Mutations in a helical minibinder against an archaeal Trm112 family protein

The starting design is a 76-residue minibinder that lays its third and fourth helices against a Trm112 family protein from a Thermoproteota archaeon. All structures and effects on binding described here are computed predictions, not measurements.

Target sequence: MKFRLLDVLVCPKCNGYPLVLLNYTTETIETQKKPRAVLCKKFCGMKGKSPSKVDLNDCETCLSIEVVAGELVCKSCGARYGIYKGVPSFLIG

Starting design: NNEESSFSRRHRARFDRMRRRLKELRRRHPDASVLERFYERVLEVLEDLDDDDAEEFMKEAAVIFEEIIEAIERQQ

A model of the two together, with the target as the first chain:
Amino acid sequence: MKFRLLDVLVCPKCNGYPLVLLNYTTETIETQKKPRAVLCKKFCGMKGKSPSKVDLNDCETCLSIEVVAGELVCKSCGARYGIYKGVPSFLIG
Amino acid sequence: NNEESSFSRRHRARFDRMRRRLKELRRRHPDASVLERFYERVLEVLEDLDDDDAEEFMKEAAVIFEEIIEAIERQQ
């Protein structure tokens, strides 16, 4: 999964936002994409801060990274959701 | 056109098919209701992106949604 997906992910259990990544691993991928504007609207998952505080270089780096394993954690309720082979699992809180 | 972007109009049939698919999945797997919420938030973000970024984000989100749907269906 891309870090930018955190911009849209809400905790399935309590609707908490944003979810944060912990204990994750990544792979760098080739990309020919250069973003024309900051990609995220509400939360930059890669930098852990407001999109108003990131630039296009941050977003270019974001597009070159795949999160392949880790945990999505809701700070509001403490629920944890594993990432397996790049896919988050929301079936059990 | 009230609140629908030109991007959303061009892809309306695709978005409607996915909504129906996610609704049917939720009927068989009630815990899959989260995918409907995530899908609607994706559509909201797409309204604010330019066409090139919107196309790319839609493709990336679709890959993840298909993999989650397939994983849920395999658990039967």

From helix 3, binder Val34, Phe38, Arg41 and Val42 cover a nonpolar stretch of the target made of Val8, Leu9, Val10 and Pro12. On helix 4, binder Phe57 meets target Arg4 and Val8, Ile64 meets Leu5 and Pro88, and Glu67 meets Val87. Binder Glu56 forms a salt bridge with target Lys33, and Glu60 rests against Lys2. Each trial mutates the working design, the best so far, and is compared with it.

In trial 1, F38R/V45A/I64L is predicted to weaken binding greatly. Binder Phe38 lies on target Leu9 and Val10, Ile64 on Leu5 and Pro88, and Val45 only grazes the target. The variant has no reliable pose. Putting a charge on a nonpolar patch is a plausible cause, but the mutations are not tested separately, and the starting design is kept.

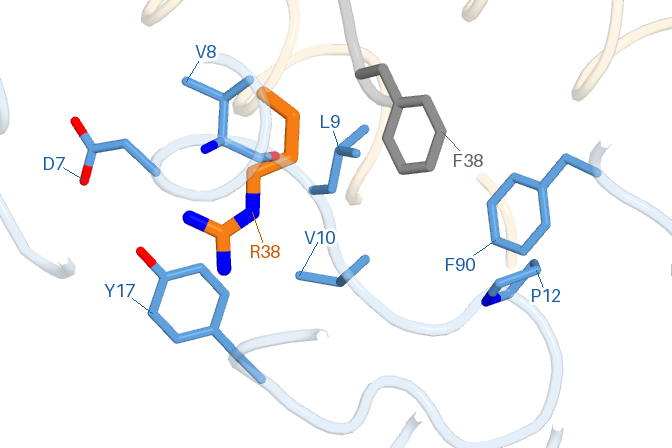
F38R beside target Val8, Leu9, Val10 and Pro12, with the old side chain in gray, the new one in orange and target residues in blue. Throughout, dashed lines are the polar contacts of just the one model drawn; the text counts only contacts that most of the models share.

In trial 2, the F57L/E67D variant's engagement with the target likely fades. Both mutations shrink side chains on helix 4, where Phe57 covers target Arg4 and Val8 and Glu67 reaches Val87. Lost reach could explain the result, although the variant cannot be placed with confidence. Neither mutation is kept.

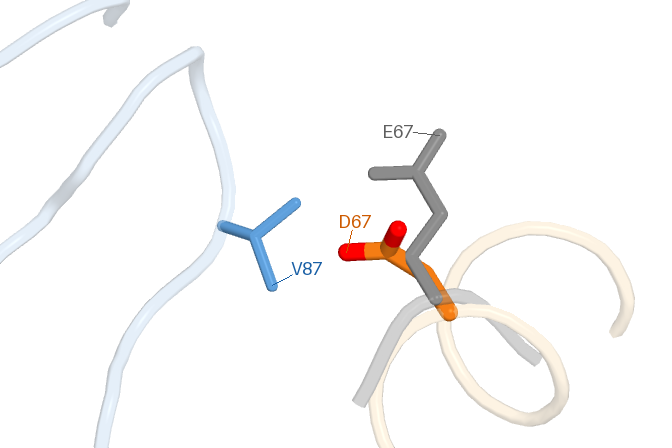
E67D near target Val87, with the variant laid onto the earlier design's pose.

The predicted outcome of trial 3, R37I, is a gain in binding. Arg37 on helix 3 only brushes target Asn15, whereas isoleucine sits against both Val10 and Asn15. Binder Ser33 also gains a hydrogen bond to Asn15, and Glu67 reaches target Phe90. A compact hydrophobic side chain probably suits Val10 better than a flexible, charged one. R37I enters the working design.

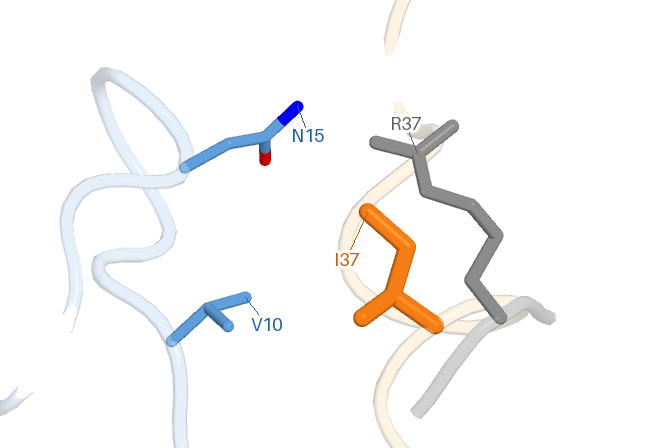
R37I with target Val10 and Asn15, the old binder laid onto the new pose.

In the computational screen, D53S (trial 4) is predicted to weaken binding sharply. Asp53, early in helix 4, lies against target Lys33 and forms a salt bridge with it, and the serine variant has no dependable pose. Serine offers neither a charge for the lysine's tip nor much surface for its hydrocarbon stem, which may explain the loss. Asp53 stays.

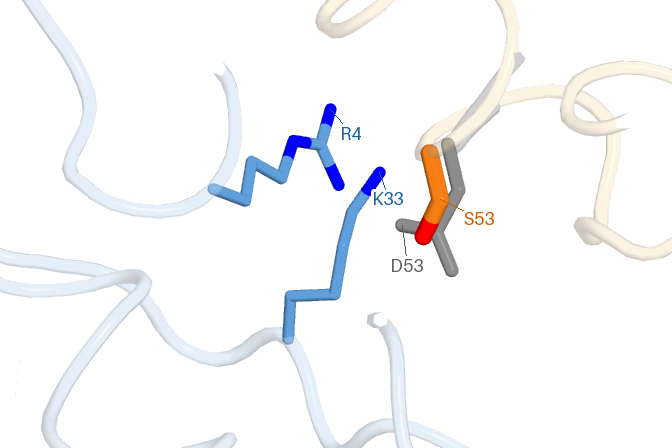
D53S near target Arg4 and Lys33, with the variant laid onto the earlier design's pose.

Trial 5 makes E67D alone, and engagement with the target likely fades. Binder Glu67 touches target Val87 and Phe90, while aspartate meets Ser89 and hydrogen bonds to the Phe90 backbone. Binder Phe57, Val63 and Arg74 lose their contacts with target Leu5, Val87 and Leu91, respectively. The new hydrogen bond appears not to repay the nonpolar contact lost along helix 4, and the mutation is dropped.

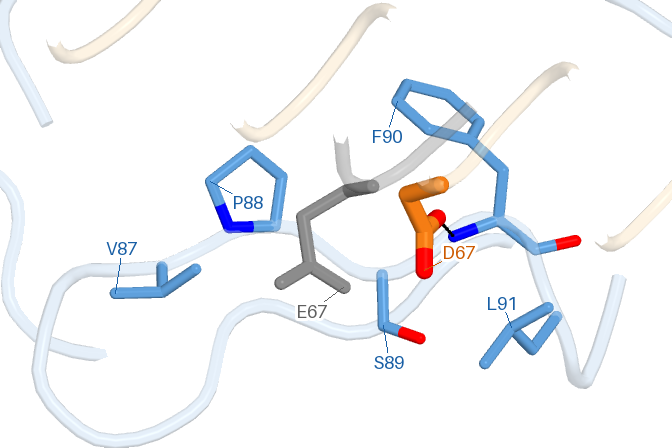
E67D beside the target loop from Val87 to Leu91.

The expected outcome of trial 6, R74H, is no real change in binding. Near the end of helix 4, arginine and histidine both rest on target Leu91, suggesting that this contact does not depend on arginine's length or charge. The working design keeps Arg74.

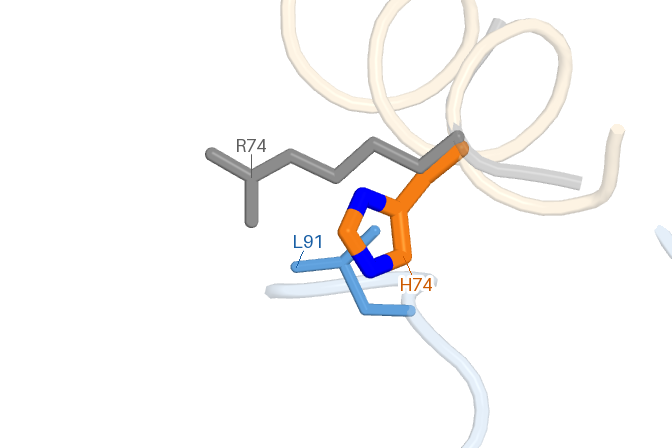
R74H next to target Leu91.

In trial 7, R41V/I68W/R74W is predicted to weaken binding severely. Beforehand, binder Arg41 lies across target Val8 and Tyr17, Ile68 meets Pro12 and Phe90, and Arg74 meets Leu91. No credible pose remains afterward. Valine may be too short to replace the arginine, or a tryptophan may fit badly, and the trial cannot tell which. All three mutations are discarded.

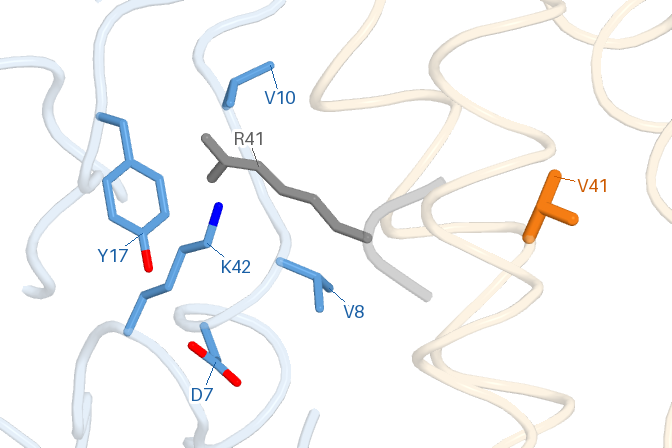
R41V near target Val8, Val10, Tyr17 and Lys42, with the variant laid onto the earlier design's pose.

In trial 8, the E44D variant's engagement with the target likely fades markedly. Glu44 on helix 3 leans on target Lys41, and aspartate exchanges this for a hydrogen bond to the same residue involving the backbone. Aspartate is shorter and less favorable in helices, but the contacts do not explain so large a loss. Glu44 is retained.

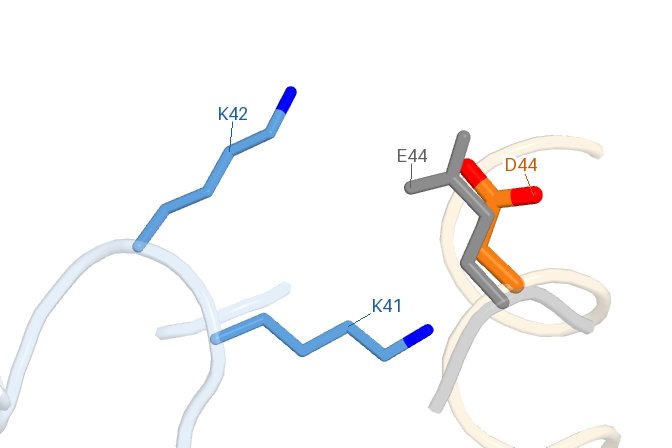
E44D near target Lys41 and Lys42.

The modelled outcome of trial 9, I37A/F38G/A61G, is a large loss of binding. Binder Ile37 covers target Val10 and Asn15, Phe38 covers Val8 and Leu9, and Ala61 lightly touches Leu5. The variant cannot be positioned reliably. It strips away nonpolar surface and puts a glycine in each binding helix, and either change could be responsible. It is not carried forward.

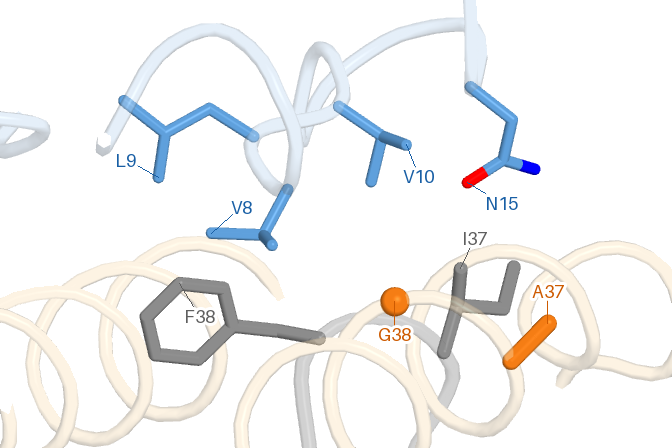
F38G and I37A beside target Val8, Leu9, Val10 and Asn15.

In trial 10, D52W/A61E is predicted to weaken binding substantially. On helix 4, Asp52 makes only glancing contact with target Lys33, as does Ala61 with Leu5, yet the variant has no trustworthy pose. A glutamate beside Leu5 could be hard to accommodate, as could a bulky tryptophan at position 52. The working design is unchanged.

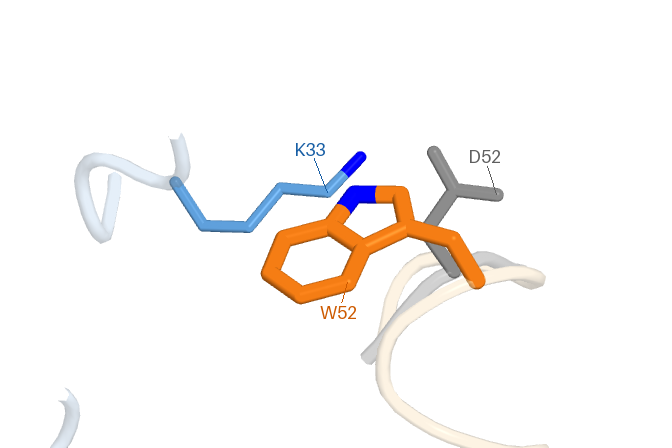
D52W near target Lys33.

In trial 11, the F15L/E67A variant's engagement with the target likely intensifies. Binder position 15, on helix 2, has no consistent target contact before or after. Ala67 gives up target Val87 but keeps Phe90, while binder Arg41 gains contact with target Lys42 and Glu60 hydrogen bonds to the Lys2 backbone. Together with E67D, this suggests that a carboxylate is unnecessary beside this nonpolar loop and more costly on a short side chain. An indirect contribution from F15L cannot be excluded, and both mutations are adopted.

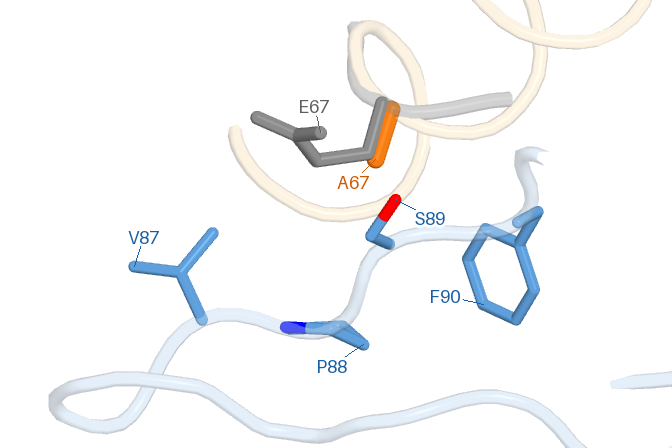
E67A beside target Val87, Pro88, Ser89 and Phe90.

The computed outcome of trial 12, I68Y, is a gain in binding. At this stage Ile68 on helix 4 contacts only target Phe90. Tyrosine keeps that contact, extends to Pro12 and hydrogen bonds to the Val10 backbone. Its ring seems well suited to bridging the two target loops while its hydroxyl satisfies a backbone group. Other contacts shift: binder Ile64 trades target Phe90 for Leu9, Asp52 gains a salt bridge with Lys33, and Phe38 and Val42 lose Leu9 and Val8, respectively. I68Y joins the working design.

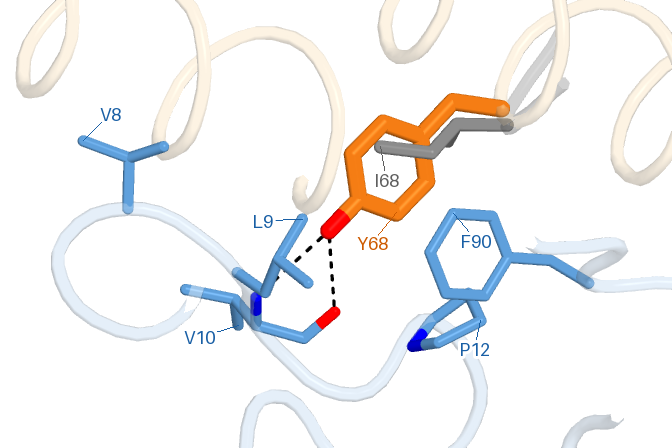
I68Y with target Val8, Leu9, Val10, Pro12 and Phe90.

In trial 13, V34N/E56D is predicted to leave binding essentially unchanged. Val34 on helix 3 touches target Val10 and Pro12, whereas asparagine loses Val10, stays on Pro12 and hydrogen bonds to its backbone. Binder Glu56 has no lasting contact at this point, and Asp56 forms a salt bridge with target Lys33 while Asp52 loses its own. These exchanges appear to cancel, and neither mutation is kept.

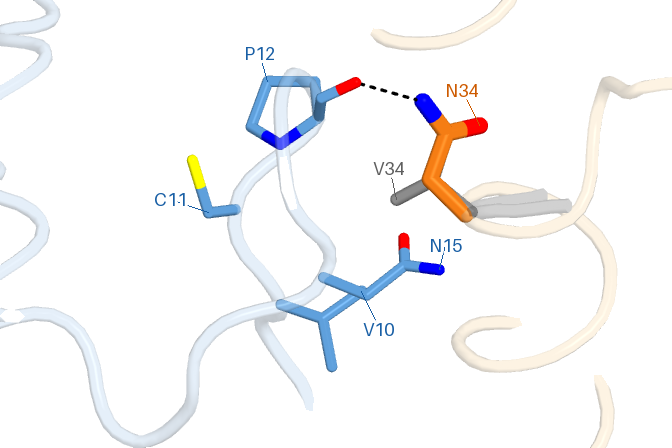
V34N near target Val10, Cys11, Pro12 and Asn15.

In trial 14, the L49F/E56D/Y68V variant's engagement with the target likely fades steeply. In the binder loop before helix 4, Phe49 makes fuller contact with target Arg4 than leucine did, while Asp56 only skims Lys33. Val68 retains target Phe90 but loses Pro12 and the hydrogen bond to Val10. Given trial 12, removal of the tyrosine is the likeliest cause, though it is not isolated here. The variant is set aside.

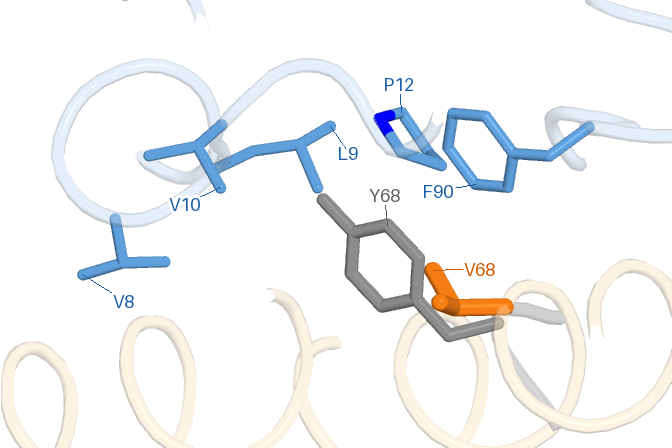
Y68V with target Val8, Leu9, Val10, Pro12 and Phe90.

The predicted outcome of trial 15, E70N, is no real change in binding. Glu70 on helix 4 lies against target Leu91, which the shorter asparagine hardly reaches. This peripheral contact appears to contribute little. Glu70 stays in the working design.

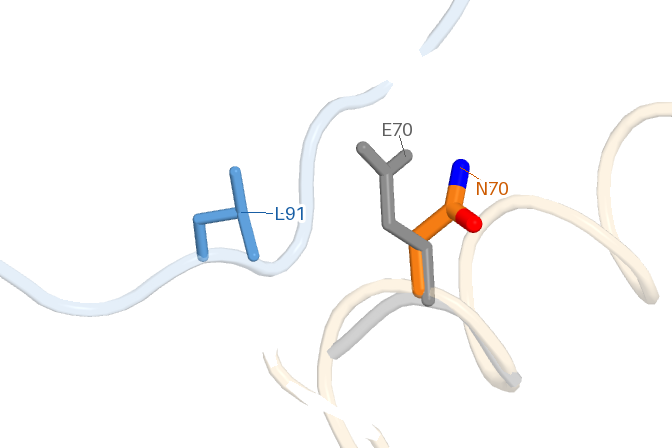
E70N next to target Leu91.

In trial 16, L22V/V34H/D53L is predicted to strengthen binding. Binder position 22, on helix 2, makes no regular target contact in either form. His34 loses target Val10, keeps Pro12 and adds a hydrogen bond with Asn15 involving the backbone. Leu53 gives up the salt bridge that Asp53 now makes with target Arg4 and nestles against Lys33, Pro35 and Leu63. Binder Glu56 pairs with Arg4 and Lys33, and Asp50 reaches target Arg36, although Asp52 loses its salt bridge and Phe57 leaves Val8. Position 53 may therefore be served by either charge or nonpolar bulk, and serine supplied neither. No mutation can be credited alone, and all three are carried forward.

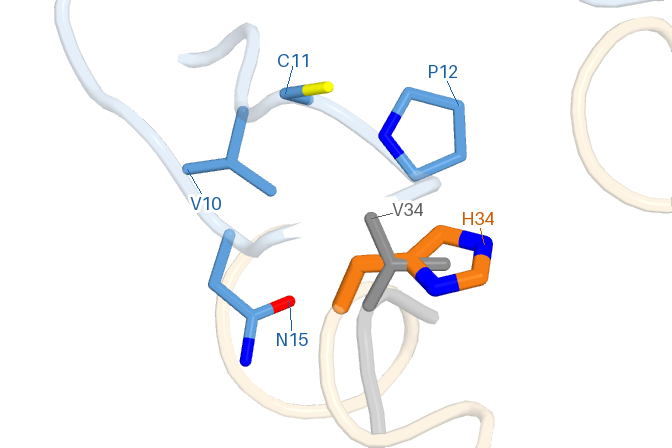
V34H near target Val10, Cys11, Pro12 and Asn15.

In trial 17, the D48S variant's engagement with the target likely remains steady. Asp48, at the end of helix 3, forms a salt bridge with target Lys41, which serine scarcely touches. Binder Glu44 moves against Lys41 and both Val42 and Phe57 regain target Val8, perhaps offsetting the loss of this bridge and of the one between Glu56 and target Lys33. Asp48 is kept.

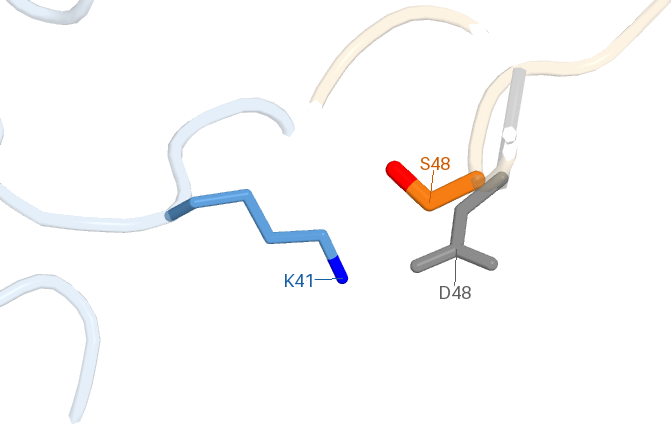
D48S near target Lys41.

The expected outcome of trial 18, A13R, is no real change in binding. Neither alanine nor arginine at this helix 2 position holds a contact with the target. Binder Glu56 loses its salt bridge to target Arg4, with little apparent cost. The mutation is not adopted.

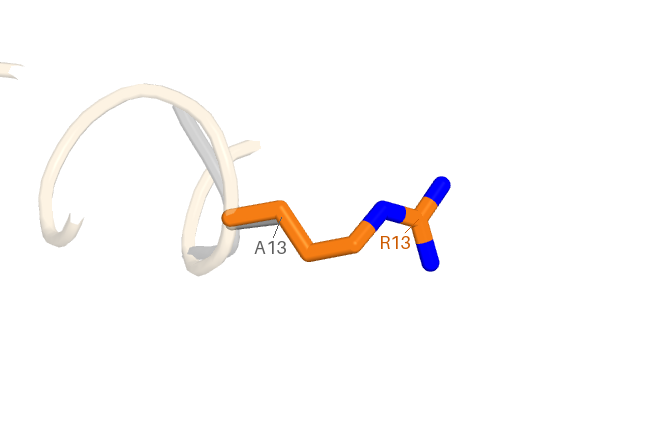
A13R, with no target residue close enough to be drawn.

The best design overall comes from trial 16 and carries F15L/L22V/V34H/R37I/D53L/E67A/I68Y. Its interface is modelled with confidence, and it is predicted to bind far better than the starting design.

Final design: NNEESSFSRRHRARLDRMRRRVKELRRRHPDASHLEIFYERVLEVLEDLDDDLAEEFMKEAAVIFEAYIEAIERQQ

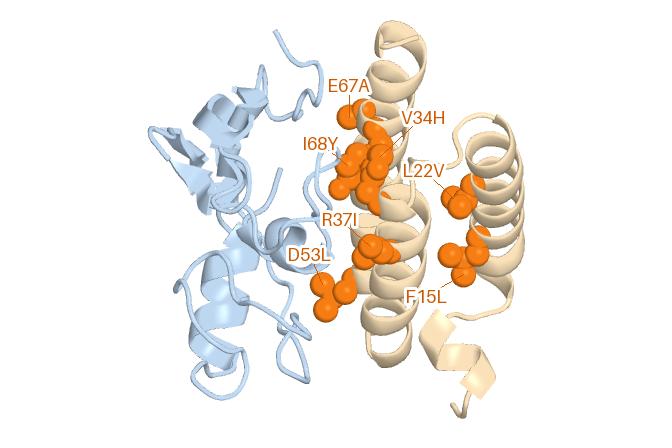
The final complex, with the target in pale blue, the binder in pale orange and side chains that differ from the start as orange spheres.

Against this target, the predictions favor nonpolar coverage of Leu5, Val8 to Pro12, and Val87 to Leu91. The clearest support is for a branched hydrophobic residue at binder position 37, on target Val10, and a tyrosine at 68 that spans Pro12 and Phe90 and hydrogen bonds to the Val10 backbone. Binder Phe38, Phe57, Ile64 and the long stem of Arg41 complete this surface, although they were changed only in combination. Also on evidence from combined mutations, the predictions favor alanine at 67, leucine at 53 against target Lys33, Pro35 and Leu63, and histidine at 34, which joins Ser33 in hydrogen bonding with target Asn15.

Around this core, the modelled interface answers the target's basic residues with acidic ones: binder Glu56 and Glu60 both pair with Lys2 and Arg4, Glu56 also with Lys33, Asp50 with Arg36, and Asp48 with Lys41. Binder positions 13, 48, 70 and 74 tolerate the single substitutions tried. The predictions argue against aspartate at 44 or 67 and serine at 53 and, less directly, against placing charge or glycine in the nonpolar core or shortening the side chain at 68.